Substitutions in an antibody Fv against a Luteibacter phage tail assembly protein

The target, a phage tail assembly protein from Luteibacter: MSLKKGNGPKVLLATLTITGQGSTDKLEVTYHNRKQSEVRERLESGATMAGLIAFLVDSWDTDFDLTEEGVKAFEDEYPGIVEILFAGFHQARRKELEKN

The starting Fv, numbered sequentially along each chain: VH: QVQLQQSGAELARPGASVKLSCKASGYTFTDDFMSWVKQRTGQGLEWIGENVIYAGYAYHNEKFRGKATLTADKSSSTAYVQLSSLTSEDSAVYFCARSAGVIVLAYWGQGTLVTVSA VL: DVLMTQTPLSLPVSLGDQASISCRSSQSHRYSLPNPDVEWYLQKPGQSPKLLIYKSSDRASGVPDRFSGSGSGTDFTLKISRVEAEDLGVYYCFQSDLPVFTFGGGTKLEIK

The two are predicted to dock like this:
């Protein structure tokens, strides 16, 4: 019953580990459940990685804005955060497969 | 049947760069991700990073950021790792490993030996 | 990074013995539901690693049922109920639960 078209999860949850600045912090992120085709189309249309992250993230427990500019500011202050956020989306999708 | 065929051994001098290849067959290359793993002689395994093939972007173990660059050529179903500014610490066997569903390192290539002569 | 600490470093056994290998994470995986993504690999000399266990406790295809995995939180265990000659080699745990992914240091299973 739950595997019908349109019944998939709307959001995906992740806890990300951020190591740097001499510490290890956690970031709680909620992602939109974007389709792989939507991600590919956005990249093919010339989206930056910061713009892609803003497209993927629904909410997070940091005070940076959820905009391309906010993600760039986040990366400027925390180098590598875009990579970790990108990894988090795909890891959250993997974890949904595990709920079988 | 899934196969990951890695390029042959490399002998390089300090300061050079090498680019290792991993040719995939037996599945749709863009359906899965490709990791790279380092193993120095007589030592353990280190995960280098993962290339999200369909997106053309990778993320790395911080230790390898700037050292290893992960790329892929979708038309030839081949993943690459480029190692820059080689030192003797980079002498190792390098494996590619393909994801499958929830498993990050499901299928492994045979490994490529890189030797950096000091 | 999440550190995965394996013990023991070397585990000498007689064939037919039970064997138990521990892997401890520097970070709790309790919030990574359902079972944490901890894997176990066997590497024989001159070979690529081969997957044995994923999701902490699920056996990979073709892996004999004498291999079992368990654990949650920070502590994970691989058990072999009756060691056979083909089981000898180096065992690695791997966490793919929290990016960046990390291996344990390895445990060599060898004959006494």
């Amino acid at each position: 019953m739950s595997l019908k078209k349109g019944n998939g999860p709307k959001v995906l949850l992740a806890t990300l580990t951020i190591t740097g600045q001499g510490s290890t912090d956690k970031l709680e992120v909620t992602y939109h459940n974007r389709k792989q085709s939507e991600v590919r189309e956005r990249l093919e249309s010339g989206a930056t990685m910061a713009g892609l992250i803003a497209f993927l993230v629904d909410s997070w427990d940091t005070d940076f804005d959820l905009t391309e500019e906010g993600v760039k500011a986040f990366e400027d202050e925390y180098p590598g955060i875009v990579e970790i956020l990108f990894a988090g989306f795909h890891q959250a999708r993997r974890k949904e497969l595990e709920k079988n | 049947q899934v196969q990951l065929q890695q390029s042959g051994a490399e002998l390089a001098r300090p300061g050079a760069s090498v680019k290792l290849s991993c040719k995939a067959s037996g599945y749709t290359f863009t359906d899965d991700f490709m990791s790279w793993v380092k193993q120095r002689t007589g030592q353990g395994l280190e995960w280098i990073g993962e290339n999200v093939i369909y997106a053309g972007y990778a993320y790395h173990n911080e230790k390898f950021r700037g050292k290893a660059t992960l790329t892929a050529d979708k038309s030839s179903s081949t993943a690459y790792v480029q190692l820059s500014s080689l030192t003797s610490e980079d002498s190792a066997v390098y494996f590619c490993a393909r994801s499958a569903g929830v498993i990050v390192l499901a299928y492994w290539g045979q490994g490529t030996l890189v030797t950096v002569s000091a | 990074d999440v550190l995965m600490t394996q013990t023991p470093l070397s585990l000498p056994v007689s064939l037919g013995d039970q064997a138990s290998i521990s892997c401890r994470s520097s970070q709790s995986h309790r919030y990574s539901l359902p079972n944490p993504d901890v894997e176990w690999y066997l590497q024989k000399p001159g070979q690529s690693p081969k997957l044995l266990i994923y999701k902490s406790s699920d056996r990979a295809s073709g892996v004999p049922d004498r291999f079992s995995g368990s654990g949650s939180g920070t502590d994970f265990t691989l058990k072999i109920s009756r060691v056979e000659a083909e089981d000898l080699g180096v065992y690695y745990c791997f966490q793919s639960d929290l990016p960046v992914f990390t291996f344990g240091g390895g445990t060599k299973l060898e004959i006494k």

All structures and binding effects here are computed predictions, not measurements.

1. If a mutant with heavy Y54V, heavy Y59H and light S32L were built, would it bind better than the starting design, our first baseline? Result: Probably not; it is predicted to fall far short. In the baseline, heavy Tyr54 lies against target Gln36, Val39 and His90 and hydrogen-bonds to that histidine. Heavy Tyr59 rests on target Glu83 and Ala87, while light Ser32 only grazes target Lys95. The mutant cannot be placed reliably. Losing the tyrosines is a plausible cause, but the substitutions are not tested apart.

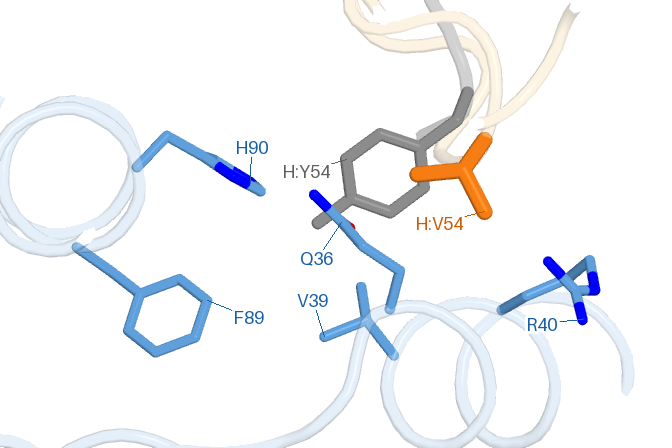
Heavy Y54V, with the old side chain gray, the new one orange, and target Gln36, Val39, Arg40, Phe89 and His90 blue. These views use one predicted model apiece and draw its polar contacts as dashes; some don't hold up in repeat predictions, and the text doesn't count them.

2. Would a mutant with heavy Y57F, heavy V102Y and light D37H outcompete the baseline? Result: No, it is expected to lose. Heavy Phe57 keeps target Met49 and Phe86 but exchanges Leu43 for Glu83. Heavy Val102 touches target Arg94, Leu97 and Glu98, whereas the bulkier tyrosine retains only Glu98. Light His37 hydrogen-bonds to target Gln91 and Glu98 but gives up the aspartate's salt bridge to target Lys95. The gains apparently do not repay the losses.

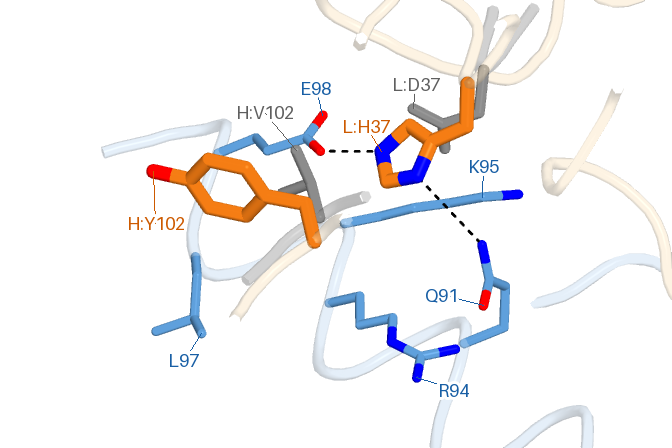
Light D37H and heavy V102Y beside target Gln91, Arg94, Lys95, Leu97 and Glu98.

3. Is complex formation favoured or disfavoured by heavy F33K, light S28D and light P34Y? Result: Disfavoured, in the prediction. Heavy Phe33 sits against target His90 and Arg94; lysine keeps only His90, perhaps because its positive charge suits an arginine neighbour poorly. Both light positions are peripheral. The Fv shifts, gaining contacts with target Ile18 and Thr19 but losing the hydrogen bonds from heavy His60 to target Glu83.

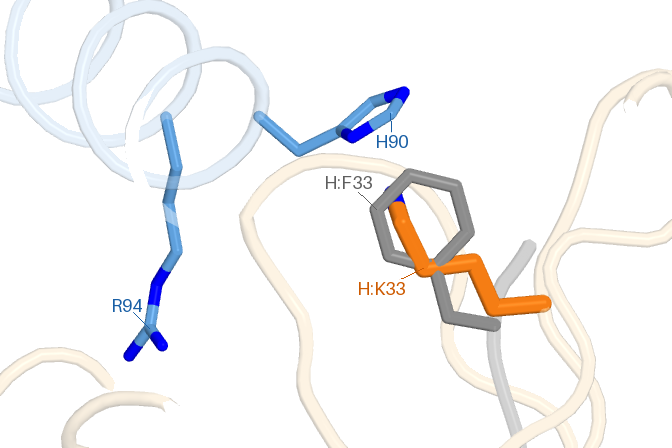
Heavy F33K beside target His90 and Arg94.

4. Would a mutant built with heavy Y57F, heavy Y59L and light F101Y beat the baseline at binding? Result: Probably not; it is computed to be much weaker. In the baseline, heavy Tyr57 covers a hydrophobic patch of target Leu43, Met49 and Phe86, heavy Tyr59 meets target Glu83 and Ala87, and light Phe101 meets target Gln91. No dependable structure emerges for the mutant, so contacts cannot show which change matters.

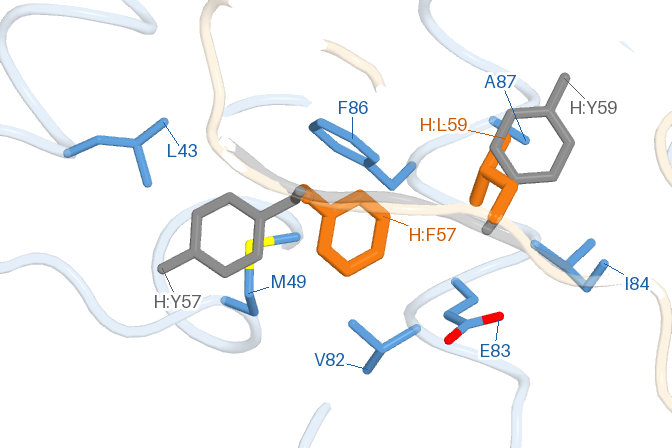
Heavy Y57F and Y59L, laid onto the baseline's pose, near target Leu43, Met49, Glu83, Phe86 and Ala87.

5. Would the heavy Y54G mutant outcompete the baseline? Result: No, it is predicted to lose heavily. Glycine removes the CDR-H2 ring that spans target Gln36, Val39 and His90, along with its hydrogen bond, and the binding mode becomes uncertain. As a lone substitution, it shows that this position matters, probably through those contacts, although glycine may also loosen the loop.

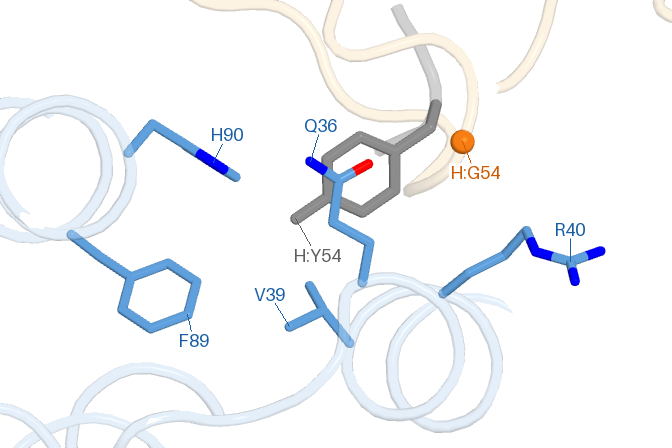
Heavy Y54G near target Gln36, Val39 and His90.

6. Do heavy F33V, light D97E and light V100I favour or disfavour the complex? Result: They strongly disfavour it, as modelled. Heavy Val33 keeps target His90 but no longer reaches Arg94. Light Glu97 preserves the aspartate's charge yet loses its salt bridge to target Lys95, suggesting that geometry matters too. Light Ile100 loses a faint contact with target Ile84. The Fv also moves, separating heavy Tyr54 from target His90.

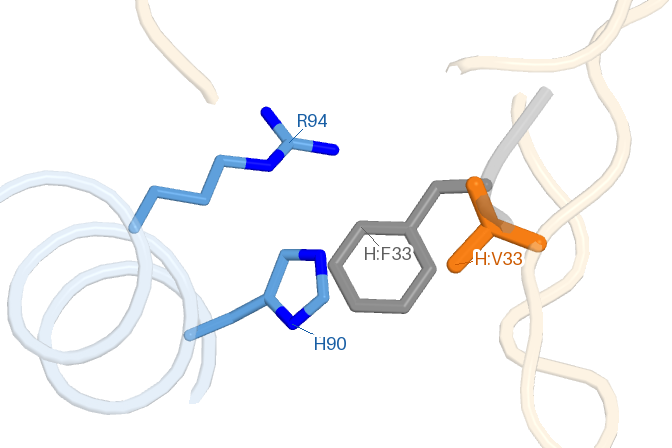
Heavy F33V beside target His90 and Arg94.

7. Assuming a mutant with heavy E50D, heavy Y54M and light D97E were made, would it beat the baseline? Result: Probably not; predicted binding is far poorer. Heavy Glu50 and light Asp97 form baseline salt bridges with target Arg94 and Lys95, respectively. The substitutions alter each acid's reach, while methionine lacks the ring and hydroxyl that heavy Tyr54 offers target His90. Without a trustworthy pose, these remain possible causes only.

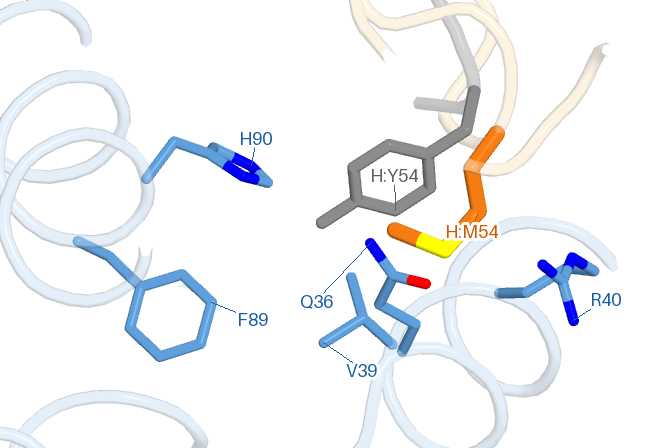
Heavy Y54M near target Gln36, Val39 and His90.

8. Would a mutant with heavy F33N, V52N and Y54S outcompete the baseline? Result: No, it is expected to lose by a wide margin. The original side chains all touch target His90, and heavy Val52 also touches target Phe86. Small polar replacements plausibly dismantle this largely nonpolar cluster, though the mutant's placement is too uncertain to confirm it.

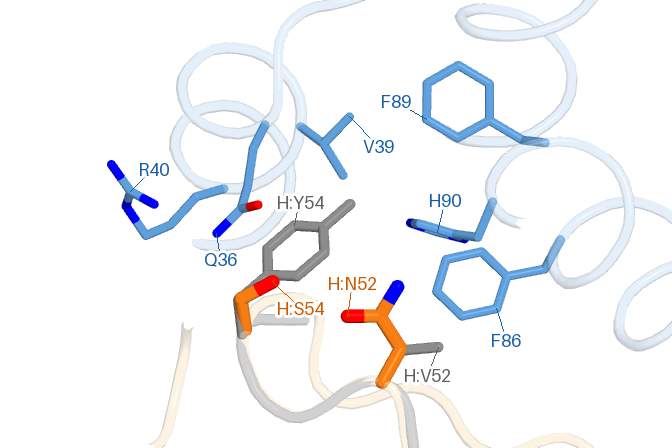
Heavy Y54S and V52N, laid onto the baseline's pose, near target Gln36, Val39, Phe86 and His90.

9. Is complex formation favoured or disfavoured by light H29L? Result: Favoured, according to the prediction. Neither histidine nor leucine at this CDR-L1 position makes lasting contact with the target, but nearby light Tyr31 now settles against target Thr15. The benefit may therefore be indirect, through the shape of the loop. Light H29L joins the baseline.

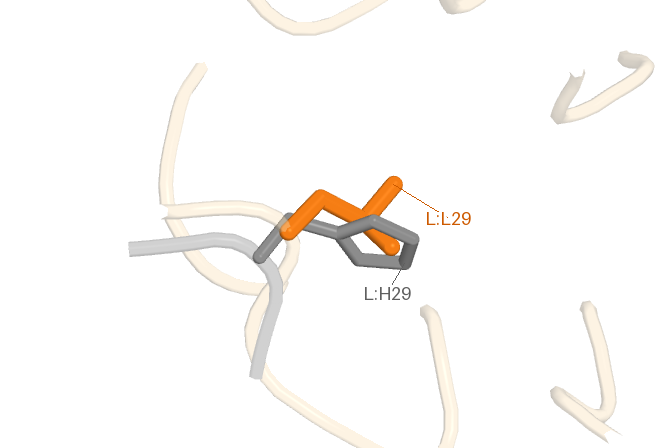
Light H29L, with no target residue close enough to be drawn.

10. If heavy T30P, heavy Y54F and light L98T were added, would the mutant beat the baseline? Result: Probably not; it is predicted to fall well short. Heavy Phe54 keeps the tyrosine's packing and adds target Arg40, but loses the hydrogen bond to target His90. Heavy Pro30 loses a glancing contact with target Gln36, light Thr98 stays marginal, and heavy Ala55 leaves target Phe86. The missing hydroxyl is a reasonable suspect, although its effect is not isolated.

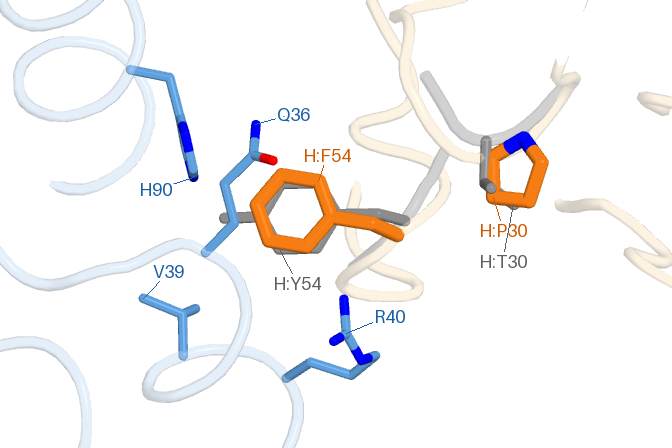
Heavy Y54F and T30P near target Gln36, Val39, Arg40 and His90.

11. Would a mutant with heavy Y59D, heavy V102I and light F101L outcompete the baseline? Result: No, it is computed to lose badly. No credible pose is found. Aspartate in place of heavy Tyr59 would put a negative charge near target Glu83, and light Leu101 removes the ring beside target Gln91. Heavy Ile102 adds bulk near target Arg94, Leu97 and Glu98. Any of these could contribute.

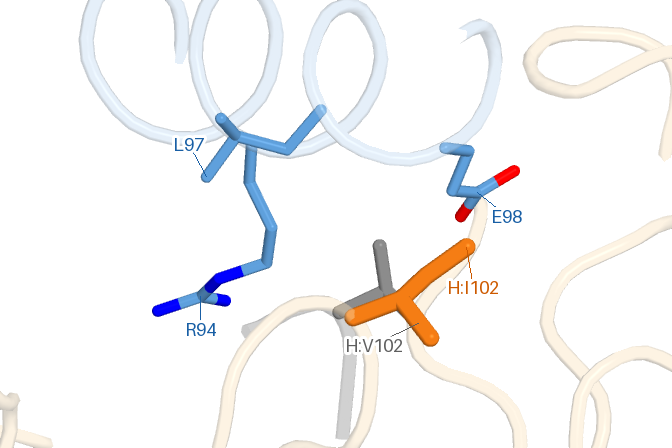
Heavy V102I, laid onto the baseline's pose, beside target Arg94, Leu97 and Glu98.

12. Do heavy T30R, heavy Y59Q and light L33V favour or disfavour binding? Result: They are predicted to disfavour it greatly. Heavy Thr30 only skims target Gln36, whereas arginine brings a potentially repulsive charge near target Arg40. Heavy Gln59 still touches target Glu83 and Ala87, though without an aromatic face. Light position 33 stays clear of the target. Elsewhere, light Tyr31 moves from target Thr15 to Ala14, and light Asp97 loses a backbone hydrogen bond to target Lys95.

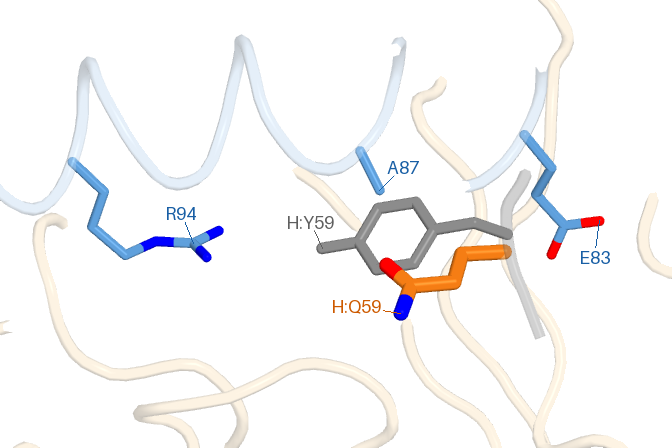
Heavy Y59Q beside target Glu83, Ala87 and Arg94.

13. Assuming a mutant with heavy A58P, heavy V102A and light P99T were built, would it beat the baseline? Result: Most likely, yes; predicted binding is far better. In CDR-L3, light Pro99 rests on target Ala87 and Gln91. Threonine instead lies against target Thr17, hydrogen-bonds to that strand residue's backbone, and bonds through its own backbone to target Gln91. Its hydroxyl and backbone NH, both absent from proline, plausibly suit this polar site.

Heavy Pro58, like the alanine, only brushes target Glu83, and heavy Ala102 keeps just target Glu98. Heavy Tyr57 and Tyr59 gain target Val82 and Ile84, respectively, while heavy Phe33 and Glu50 lose target Arg94. No substitution can take sole credit, and all three enter the baseline.

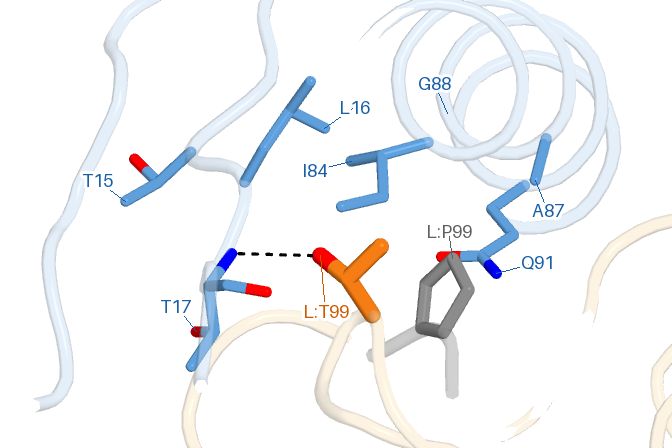
Light P99T near target Thr15, Thr17, Ala87 and Gln91.

14. Would the heavy Y54A mutant outcompete this baseline? Result: No, it is expected to trail far behind. Alanine's methyl group cannot match the tyrosine's reach across target Gln36, Val39 and His90, and the complex has no reliable arrangement. Since alanine fares like glycine, the missing side chain seems a better explanation than loop flexibility alone.

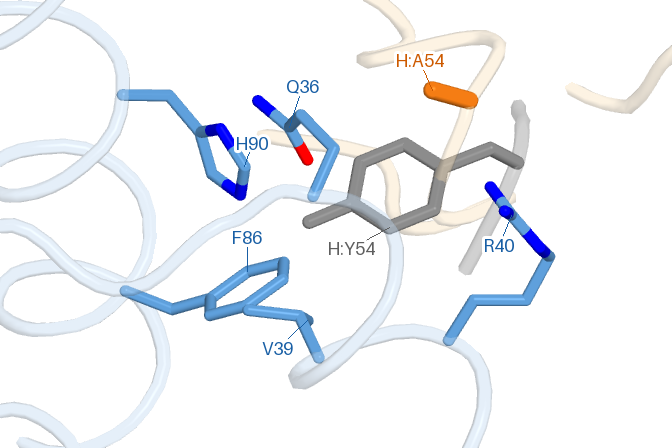
Heavy Y54A near target Gln36, Val39 and His90.

15. Is complex formation favoured or disfavoured by light S32E? Result: Disfavoured, as computed. In the current baseline, light Ser32 hydrogen-bonds to target Lys95. Glutamate might seem a natural partner for lysine, but it finds no stable contact, and light Tyr31 leaves target Thr15. Light Asp97 regains its salt bridge to target Lys95 and heavy Phe33 returns to target Arg94, apparently without compensating.

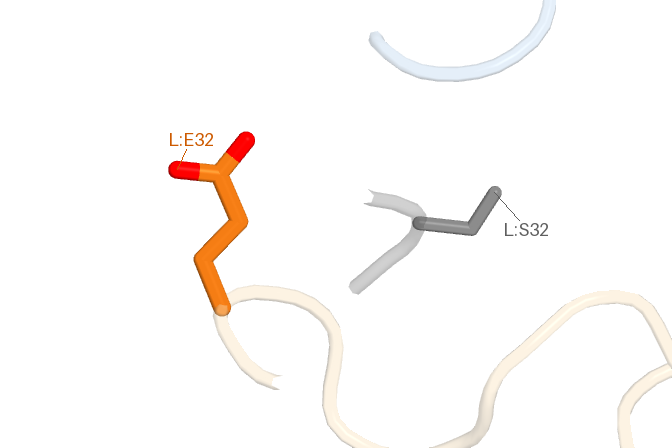
Light S32E, with the baseline laid onto the mutant's pose and no target residue near enough to be drawn.

16. Would a mutant made with heavy Y54L, light Y31K and light D37L beat the baseline? Result: Probably not; modelled binding is much poorer. Heavy Leu54 meets target Arg40 and Leu43 instead of Gln36, Val39 and His90. Light Lys31 loses the tyrosine's contact with target Thr15. Light Leu37 fits more closely against target Lys95, but light Arg30 also approaches that like charge. The new packing seems a poor exchange for the tyrosines' contacts.

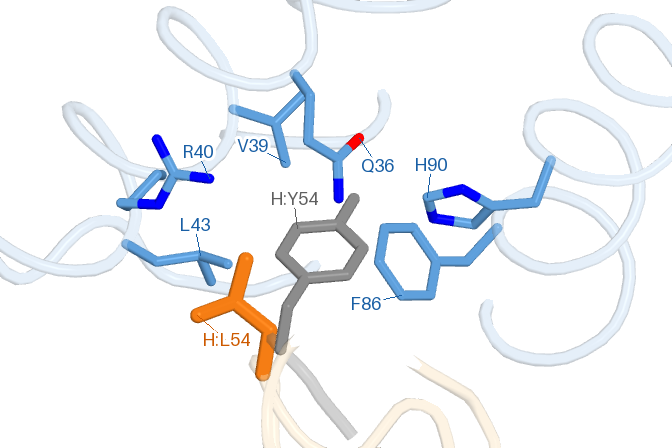
Heavy Y54L near target Gln36, Val39, Arg40, Leu43 and His90.

17. Would a mutant with heavy F33D, heavy Y54F and light D97Y outcompete the baseline? Result: No, it is predicted to lose heavily. Heavy Asp33 adds a hydrogen bond to target His90 and a salt bridge to target Arg94. However, the Fv shifts, heavy Phe54 loses target His90 entirely, light Tyr97 lacks the backbone hydrogen bond to target Lys95, and light Tyr31 leaves target Thr15. Attractive charge pairs evidently need not improve the whole interface.

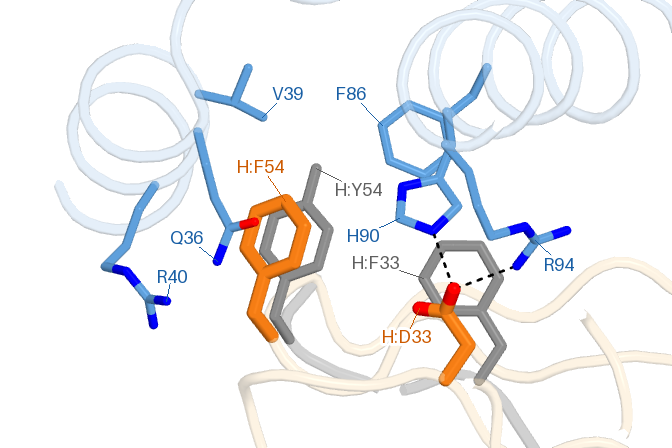
Heavy Y54F and F33D near target Gln36, Val39, Arg40, His90 and Arg94.

18. Does heavy Y59K favour or disfavour the complex? Result: It strongly disfavours it, in the prediction. Heavy Tyr59 covers target Glu83, Ile84 and Ala87; lysine keeps only Ala87 and forms no salt bridge with Glu83. Light Thr99 also loses its hydrogen bond to target Thr17, and light Asp1 its bond to target Thr24. The broad ring may help seat both chains.

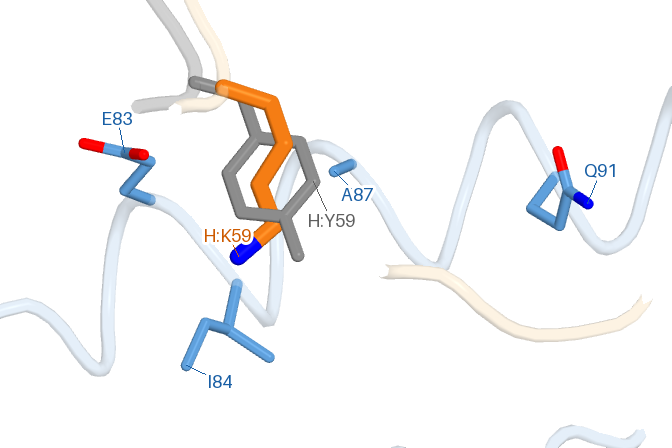
Heavy Y59K beside target Glu83, Ile84, Ala87 and Gln91.

The best design is mutant 13, which carries light H29L and P99T with heavy A58P and V102A. Its interface is confidently modelled, and it is predicted to bind far better than the starting Fv.

Its sequence: VH: QVQLQQSGAELARPGASVKLSCKASGYTFTDDFMSWVKQRTGQGLEWIGENVIYAGYPYHNEKFRGKATLTADKSSSTAYVQLSSLTSEDSAVYFCARSAGAIVLAYWGQGTLVTVSA VL: DVLMTQTPLSLPVSLGDQASISCRSSQSLRYSLPNPDVEWYLQKPGQSPKLLIYKSSDRASGVPDRFSGSGSGTDFTLKISRVEAEDLGVYYCFQSDLTVFTFGGGTKLEIK

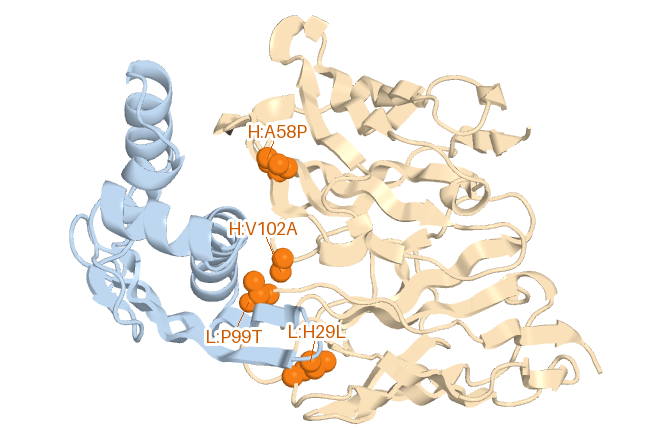
The final complex, with the target pale blue, the binder pale orange and side chains that differ from the start as orange spheres.

The predictions favour aromatic CDR-H2 side chains against the target's helices. The clearest requirements, supported by single substitutions, are heavy Tyr54 at target Gln36, Val39 and His90, and heavy Tyr59 at target Glu83, Ile84 and Ala87. Around them, heavy Val52, Ala55 and Tyr57 supply nonpolar surface for target Phe86, heavy Phe33 meets target His90, and heavy His60 and Arg65 give target Glu83 polar partners.

In the light chain, they favour small hydrogen-bonding residues: Ser32 for target Lys95 and Thr99 for target Thr17 and Gln91. Leucine suits light position 29, perhaps by setting light Tyr31 against target Thr15. Light Thr99, heavy Pro58 and the small heavy Ala102 are supported only as a set.

The chief thing to avoid is replacing heavy Tyr54 or Tyr59: every mutant that does so is predicted to bind far worse, including those with phenylalanine at heavy position 54. Replacing heavy Phe33 also looks risky, though it is never tested alone. Finally, an opposite charge nearby on the target is not reason enough to add a charged side chain, as light S32E and heavy Y59K illustrate.